Scientist: The surface this binder covers on Coenzyme F420 hydrogenase runs from a cluster of largely hydrophobic loops across a strand to a helix. The binder is an 84-residue helical minibinder.

The target sequence is MLILGCGNIFFGDDGFGPAVADHITENYQIPPDVGVVNLGLSSRDFIFDILLSERKPRCIVIIDAVVCKGRIPGELFEVPPDDLIGKKIDDFSFHQGPTTNMLKKLKDNCGVEVIILCCQAKNIPPEIRPGLTCVVQNAVFRASELINRRFLTVNTSK

The starting binder is SRLEQYEEEMIRIMRPLEAATNVPAAEEALAALERLKRKLNGDGDDGEFAEEMAALRPFVAYIVELTKGEIKNMKFAERVKRHL

Predicted starting complex, target first:
Amino acid sequence: MLILGCGNIFFGDDGFGPAVADHITENYQIPPDVGVVNLGLSSRDFIFDILLSERKPRCIVIIDAVVCKGRIPGELFEVPPDDLIGKKIDDFSFHQGPTTNMLKKLKDNCGVEVIILCCQAKNIPPEIRPGLTCVVQNAVFRASELINRRFLTVNTSK
Amino acid sequence: SRLEQYEEEMIRIMRPLEAATNVPAAEEALAALERLKRKLNGDGDDGEFAEEMAALRPFVAYIVELTKGEIKNMKFAERVKRHL
Repeated sequence: MLILGCGNIFFGDDGFGPAVADHITENYQIPPDVGVVNLGLSSRDFIFDILLSERKPRCIVIIDAVVCKGRIPGELFEVPPDDLIGKKIDDFSFHQGPTTNMLKKLKDNCGVEVIILCCQAKNIPPEIRPGLTCVVQNAVFRASELINRRFLTVNTSK
Repeated sequence: SRLEQYEEEMIRIMRPLEAATNVPAAEEALAALERLKRKLNGDGDDGEFAEEMAALRPFVAYIVELTKGEIKNMKFAERVKRHL
């Protein structure tokens, strides 16, 4: 299983995924069969290389920030991979298009379980401004706890 | 102004970093940022914009450190791929 923090830390709340990956790595025990990776800027190339690889993980968990109409900043939600293709994750995203298509191919053609955990961003500025909004920083803690309960504690003790 | 020139140069360095998806490209951006940081540290004689320049120096230093962290993360991600 791979848990992958995706996004650009240089642009506000687009640093959510990387922040979750770092927080988990620093504060939680990670089972030996789980990899937690801060992918940051290299998310597309990493997922592409997995798609081409003969050896694939059974499950990948994508952690990313999005801007979706009708959602509240800091809200955590799961997006089905099928909703990424042919759906309009529009308005604003640095990670759309090629990555979403690759994730669907992993699910449909390679038998990889794909889980996409998203946070509604509050602010992704057009200029270089690292740092999460307070509401998204709180979402980092909540996402880390959710991931710990769902993926990190089940493997070893209960 | 000279302040505006430094700000524009930083954006020019960082824009290709968004497209940089590998270690060599990110290291090239880091080298450019470190040159900018040294240039800012040596340029201390602008009294008209002294406060703005004083704020920009620690900001650029912060961006340099974040970029180093990104490169470290890229190298770790490559090790993870080798051990799937």

How do the two fit together?

Colleague: The binder's first and third helices cover the target's loop residues Ile9, Phe10, Phe11, Leu41, Ile128 and Pro130. The third helix continues past Val37 and Asn38 on the strand to Phe46 and Asp49 on the target's helix. Every structure and binding effect here comes from computer prediction rather than measurement.

Scientist: The first mutant is P16A+K37R. The binder's Pro16, in the first helix, and Lys37, in the second, have no steady contact with the target. What does the pair do to the strength of the complex?

Colleague: It is predicted to strengthen it greatly, so this mutant becomes the parent, the design that further substitutions build on. Neither new residue touches the target steadily, though the binder's Met10 now meets target Ile128. Replacing a proline may make the first helix more regular, but the contacts don't explain so large a gain, and neither substitution can take sole credit.

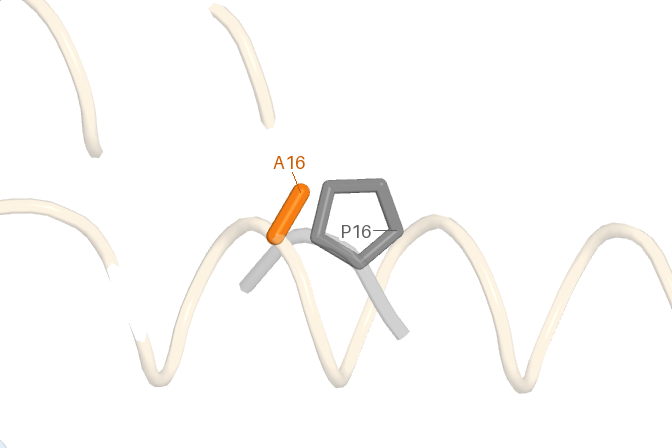
P16A, with the old side chain gray and the new one orange; target residues, blue in these close-ups, are too distant to be drawn. In every panel, a dashed line is a polar contact in that particular model; a bond that most other predictions lack is treated as absent in the text.

Scientist: L66S+V80T changes the third helix. Leu66 packs against the target's Ile9, Phe10 and Pro130, and Val80 against its Val37 and Phe46. Is binding better afterward, or not?

Colleague: Not. It is predicted to be far worse, with no reliable placement of the binder. Both substitutions put a hydroxyl against hydrophobic surface, and serine also gives up much of leucine's bulk. Either could be responsible.

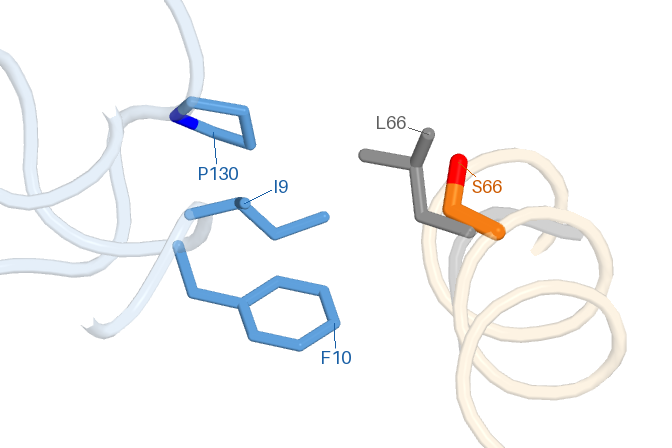
L66S, overlaid on the parent's pose, with target Ile9, Phe10 and Pro130.

Scientist: In the same helix, Glu70 lies against target Ile9 and Phe10, and Ala77 against Phe46. Does E70D+A77M strengthen the binder's hold?

Colleague: No, predicted binding gets much weaker, and again the binder's position is uncertain. Aspartate is shorter and may bring its charge too near the hydrophobic loop, while methionine needs more room than alanine. This mutant can't separate those effects.

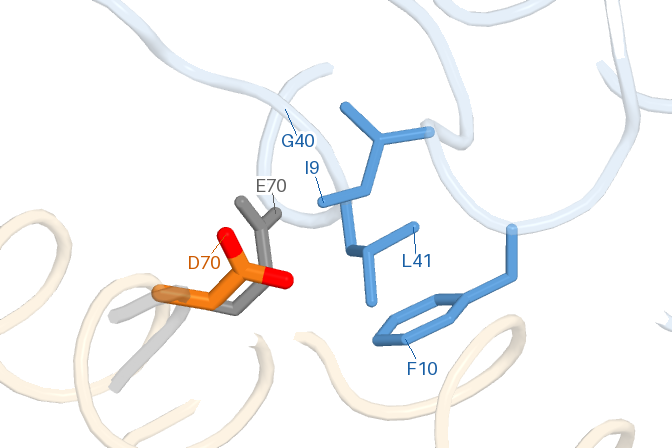
E70D, overlaid on the parent's pose, with target Ile9, Phe10, Gly40 and Leu41.

Scientist: Phe59, early in the third helix, rests on the target's Ile128 and Pro130. Is F59Q an upgrade over the parent?

Colleague: No, it's a predicted downgrade. Glutamine keeps no steady target contact, and the binder's Arg15 also leaves target Phe11. A broad nonpolar ring probably covers isoleucine and proline better than a flexible amide can.

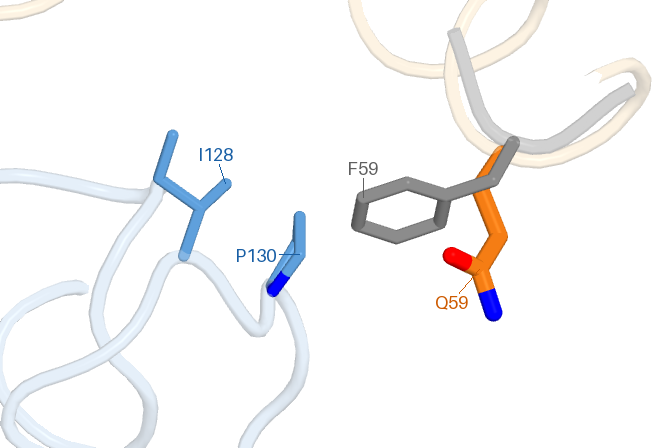
F59Q beside target Ile128 and Pro130.

Scientist: F59Q+L84K combines that substitution with one at the binder's tail, where Leu84 touches target Leu2 and makes a backbone hydrogen bond with Arg55. What happens to the strength of the complex?

Colleague: It weakens sharply in the prediction. Gln59 again lacks steady contact, Lys84 only grazes target Ser53 and Arg55, and the binder's Ile63 loses Pro130. The drop exceeds that of F59Q alone, so L84K appears to add harm, perhaps by trading hydrophobic packing for a positive charge near an arginine.

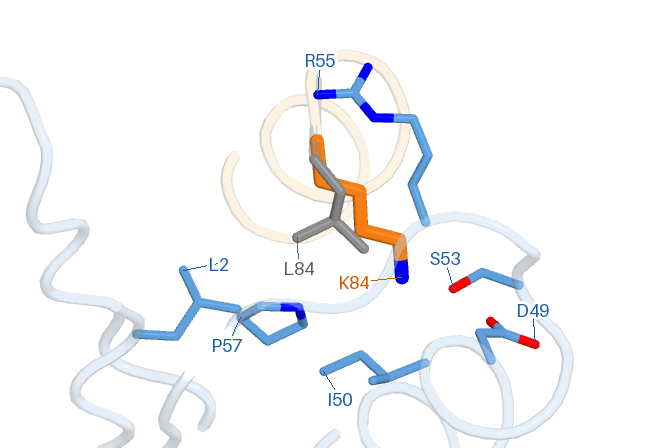
L84K among target Leu2, Asp49, Ile50, Ser53, Arg55 and Pro57.

Scientist: Tyr62, in the third helix, also leans on target Pro130. Is binding better after Y62E?

Colleague: Not better; it is predicted to be about unchanged, and the parent stays. Glutamate has no steady contact with the target. The tyrosine's contact seems dispensable, possibly because the binder's Phe59, Ile63 and Leu66 already cover that proline.

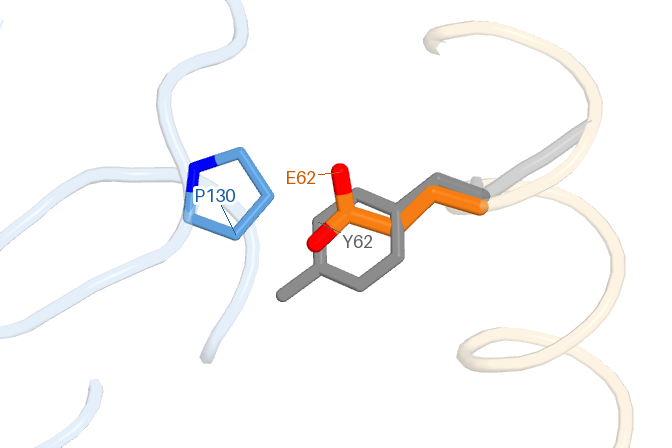
Y62E beside target Pro130.

Scientist: Now take A77M alone, replacing the small side chain that faces target Phe46. Does it strengthen the hold?

Colleague: No, modelled binding gets much weaker. Methionine reaches target Val37 and Leu39 as well as Phe46, and the binder's Asn73 gains a hydrogen bond to the backbone of Asn38. But the binder's Phe76 and Val80 both lose Val37. The longer side chain probably props the helix away from the strand. It could be enough to explain the E70D+A77M result, which leaves E70D's own effect unknown.

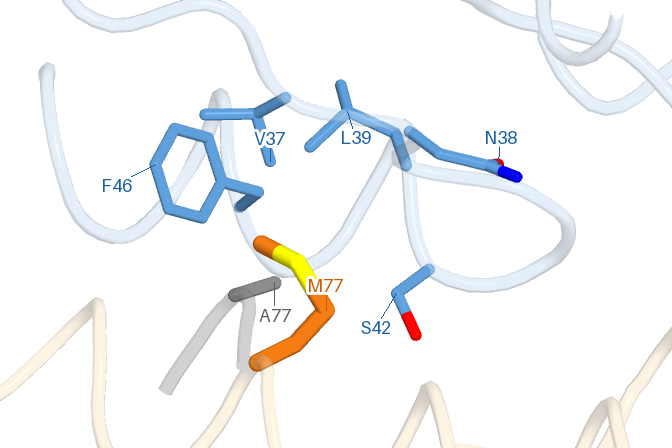
A77M among target Val37, Asn38, Leu39, Ser42 and Phe46.

Scientist: In the parent's first helix, Glu18 forms a hydrogen bond with target Asn8. Is E18F an upgrade?

Colleague: Yes, it's a predicted upgrade, and it becomes the new parent. The ring settles against target Phe10, Phe11 and Leu41, and the binder's Glu70 now reaches Leu41 too. The hydrogen bond goes, the binder's Met10 and Ile11 lose Ile128, and Arg15 loses Phe11. Burying an aromatic ring among hydrophobic side chains apparently outweighs those losses.

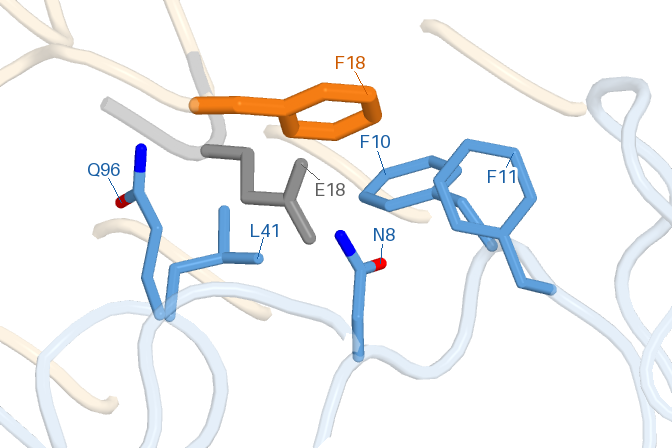
E18F among target Asn8, Phe10, Phe11, Leu41 and Gln96.

Scientist: Asn73, in the third helix, sits against Asn38 on the target's strand. What does N73I do to the complex?

Colleague: It is predicted to weaken it. Isoleucine still touches Asn38, so the contacts offer no clear explanation. A polar amide may simply suit this polar neighbor better than a branched hydrocarbon does.

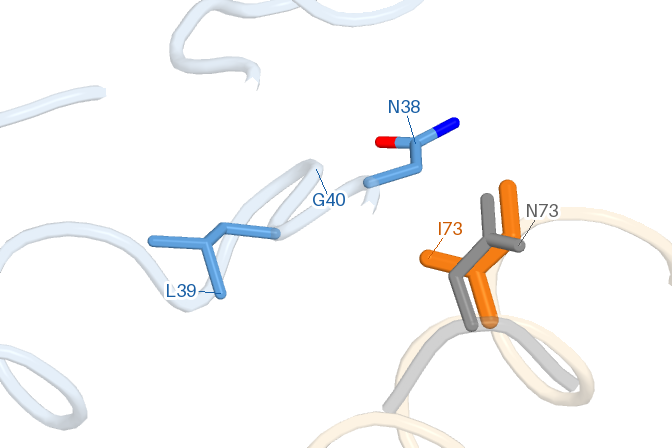
N73I near target Asn38, Leu39 and Gly40.

Scientist: L66F+K81A changes the leucine over target Ile9, Phe10 and Pro130, along with a third-helix lysine that lies on Phe46 and forms a salt bridge with Asp49. Is binding better, or not?

Colleague: Not. The prediction is far worse and gives no trustworthy binding arrangement. Phenylalanine may be too bulky for the leucine's place, and alanine cannot make the salt bridge. How the damage divides between them is unclear.

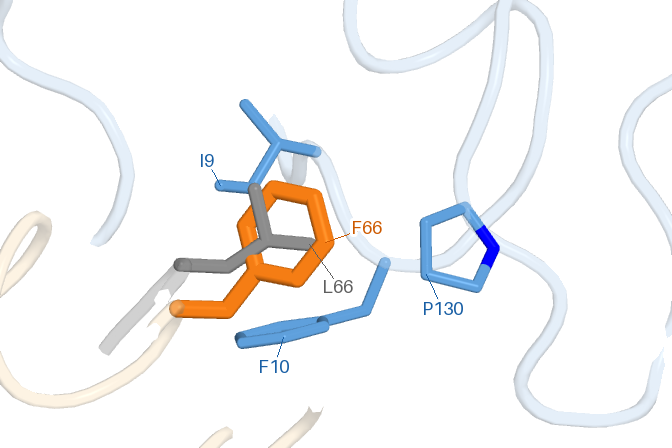
L66F, overlaid on the parent's pose, with target Ile9, Phe10 and Pro130.

Scientist: L66Q+L84F replaces that same Leu66, plus the terminal leucine that meets target Leu2 and Arg55. Does it tighten the hold?

Colleague: No, binding is expected to be much weaker. Gln66 keeps Phe10 but loses Ile9 and Pro130. Phe84 spreads over Leu2, Arg55, Lys56 and Pro57, though its backbone hydrogen bond is gone. Every mutant so far that replaces Leu66 fares badly, suggesting that both its shape and its hydrophobicity matter, but each carries a second substitution.

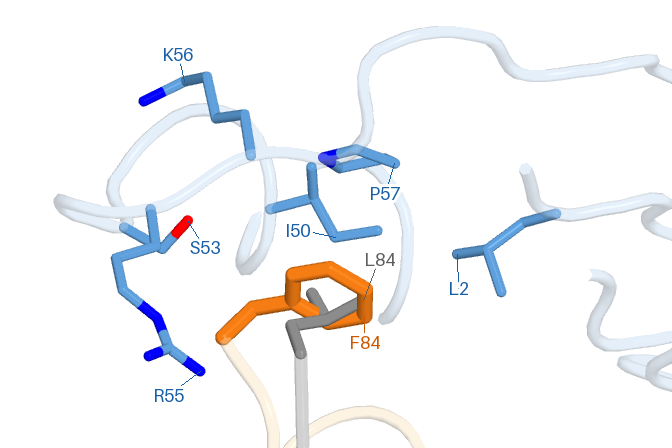
L84F among target Leu2, Ile50, Ser53, Arg55, Lys56 and Pro57.

Scientist: Thr67, in the third helix, only brushes target Phe10, while Ala77 faces Phe46. Is T67Y+A77V an upgrade over the parent?

Colleague: No, it's a computed downgrade. Tyr67 lies on Phe10 and Leu41, and Val77 meets Leu39, Ser42 and Phe46. The binder's Phe18 and Ile63 gain Ile128, and Asn73 hydrogen-bonds to the backbone of Asn38. However, the binder's Met14 loses Phe10, and Leu17 loses Phe10 and Leu41. Tyrosine may displace the first helix, or valine may crowd its site as methionine seems to; neither is isolated here.

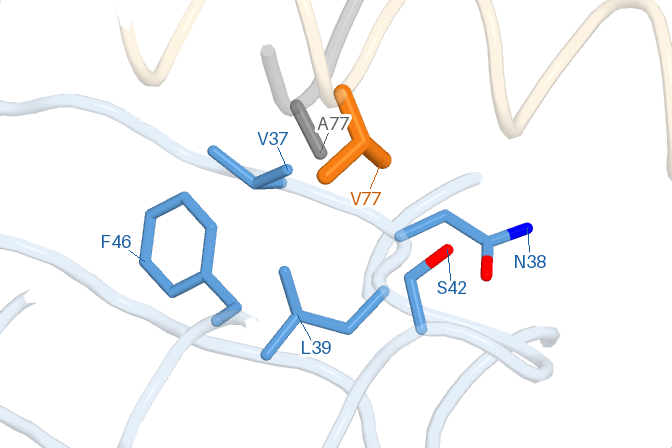
A77V among target Val37, Asn38, Leu39, Ser42 and Phe46.

Scientist: Phe76, in the third helix, rests on target Val37. How does F76L affect the strength of the complex?

Colleague: Nothing notable happens in the prediction, so the parent stays. Leucine makes no steady target contact, which suggests the ring contributes little. It also implies that losing this particular contact is not the main problem in A77M.

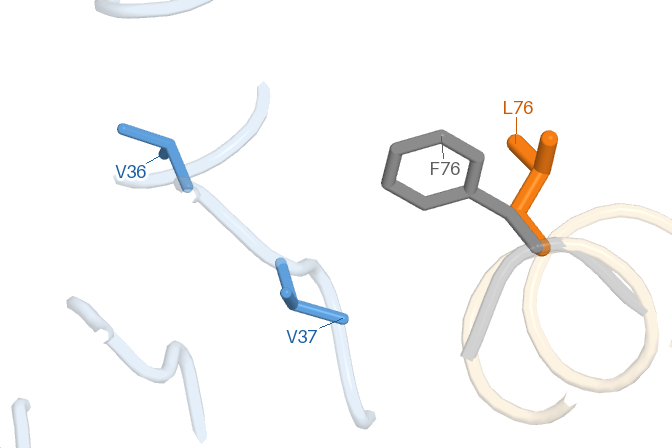
F76L beside target Val36 and Val37.

Scientist: Glu70 now lies against target Ile9, Phe10 and Leu41. Is binding better after E70P?

Colleague: No, it's predicted to be far worse, and the binder has no dependable position. Proline lacks the backbone hydrogen a helix needs, so it probably distorts the third helix in the middle of the interface. It also removes glutamate's reach, so this says little about whether the charge matters.

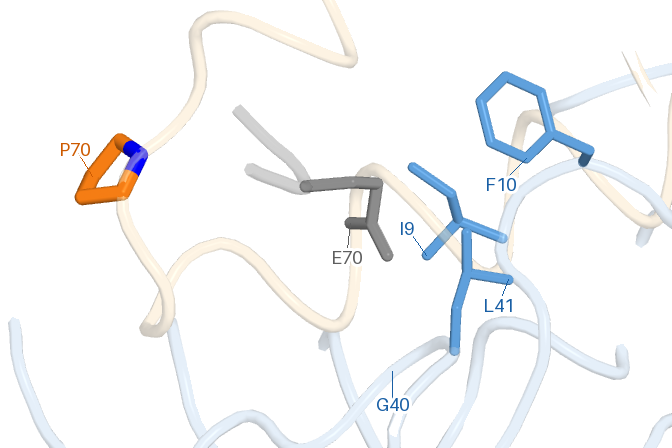
E70P, overlaid on the parent's pose, with target Ile9, Phe10, Gly40 and Leu41.

Scientist: Ile63, in the third helix, contacts target Phe10 and Pro130. Does I63L strengthen the hold?

Colleague: No, predicted binding stays roughly where it is, and the substitution isn't kept. Leucine retains Phe10 and exchanges Pro130 for Ile128, while the binder's Glu70 loses Leu41. The site seems to accept either shape of a similarly sized hydrophobic side chain.

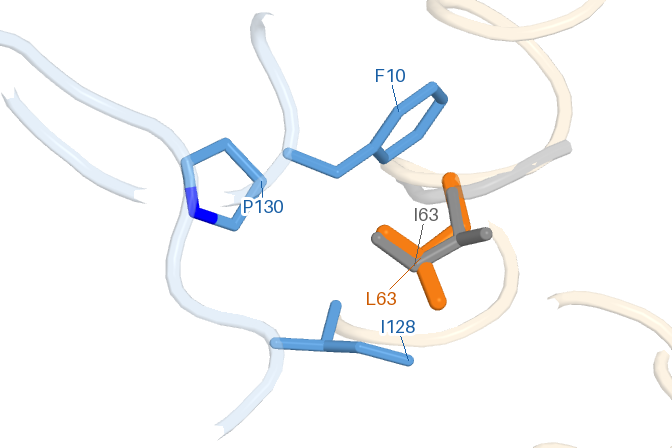
I63L beside target Phe10, Ile128 and Pro130.

Scientist: Returning to Tyr62 and its contact with target Pro130, is Y62M an upgrade?

Colleague: No, it's a sideways move in the prediction. Methionine keeps the Pro130 contact and glutamate drops it, yet both perform about like tyrosine. This position appears to be tolerant.

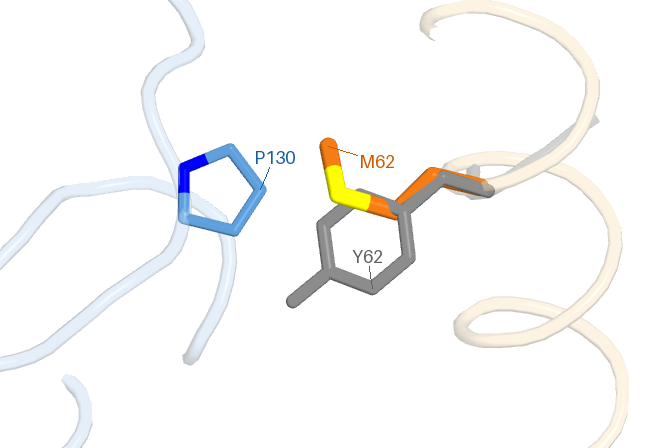
Y62M beside target Pro130.

Scientist: Which design comes out best overall?

Colleague: The one carrying P16A+K37R+E18F, which has a confidently modelled interface and is predicted to bind far better than the starting binder.

Its sequence is SRLEQYEEEMIRIMRALFAATNVPAAEEALAALERLRRKLNGDGDDGEFAEEMAALRPFVAYIVELTKGEIKNMKFAERVKRHL

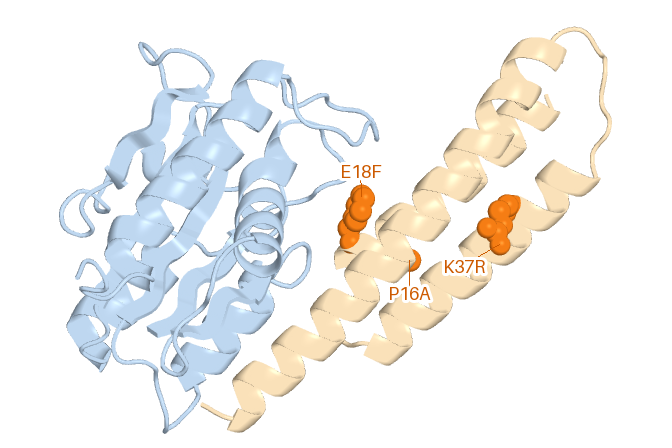
The final complex, with the target pale blue, the binder pale orange and the side chains that differ from the start as orange spheres.

Scientist: So what does this target want from a binder?

Colleague: The predictions favor hydrophobic cover for its loops: an aromatic ring at binder position 18 against Phe10, Phe11 and Leu41, another at 59 against Ile128 and Pro130, and isoleucine or leucine at 63. Met14 and Leu17 share that surface but are untested. Leucine looks preferable at 66, although the evidence comes from paired substitutions.

Along the strand and helix, the predictions favor a small alanine at 77, polar asparagine at 73 and leucine at the tail. Glu70, Val80 and Lys81, with its salt bridge to target Asp49, are sensible to retain, though their individual contributions are unresolved. Ala16 and Arg37 help as a pair without steadily touching the target, while positions 62 and 76 allow some freedom.

The changes to avoid are proline at 70, bulk at 77, and polar replacements at 59 and probably 66 and 84. Extra contacts from one enlarged side chain can come at the expense of its neighbors, so the predictions favor judging the fit of the whole interface.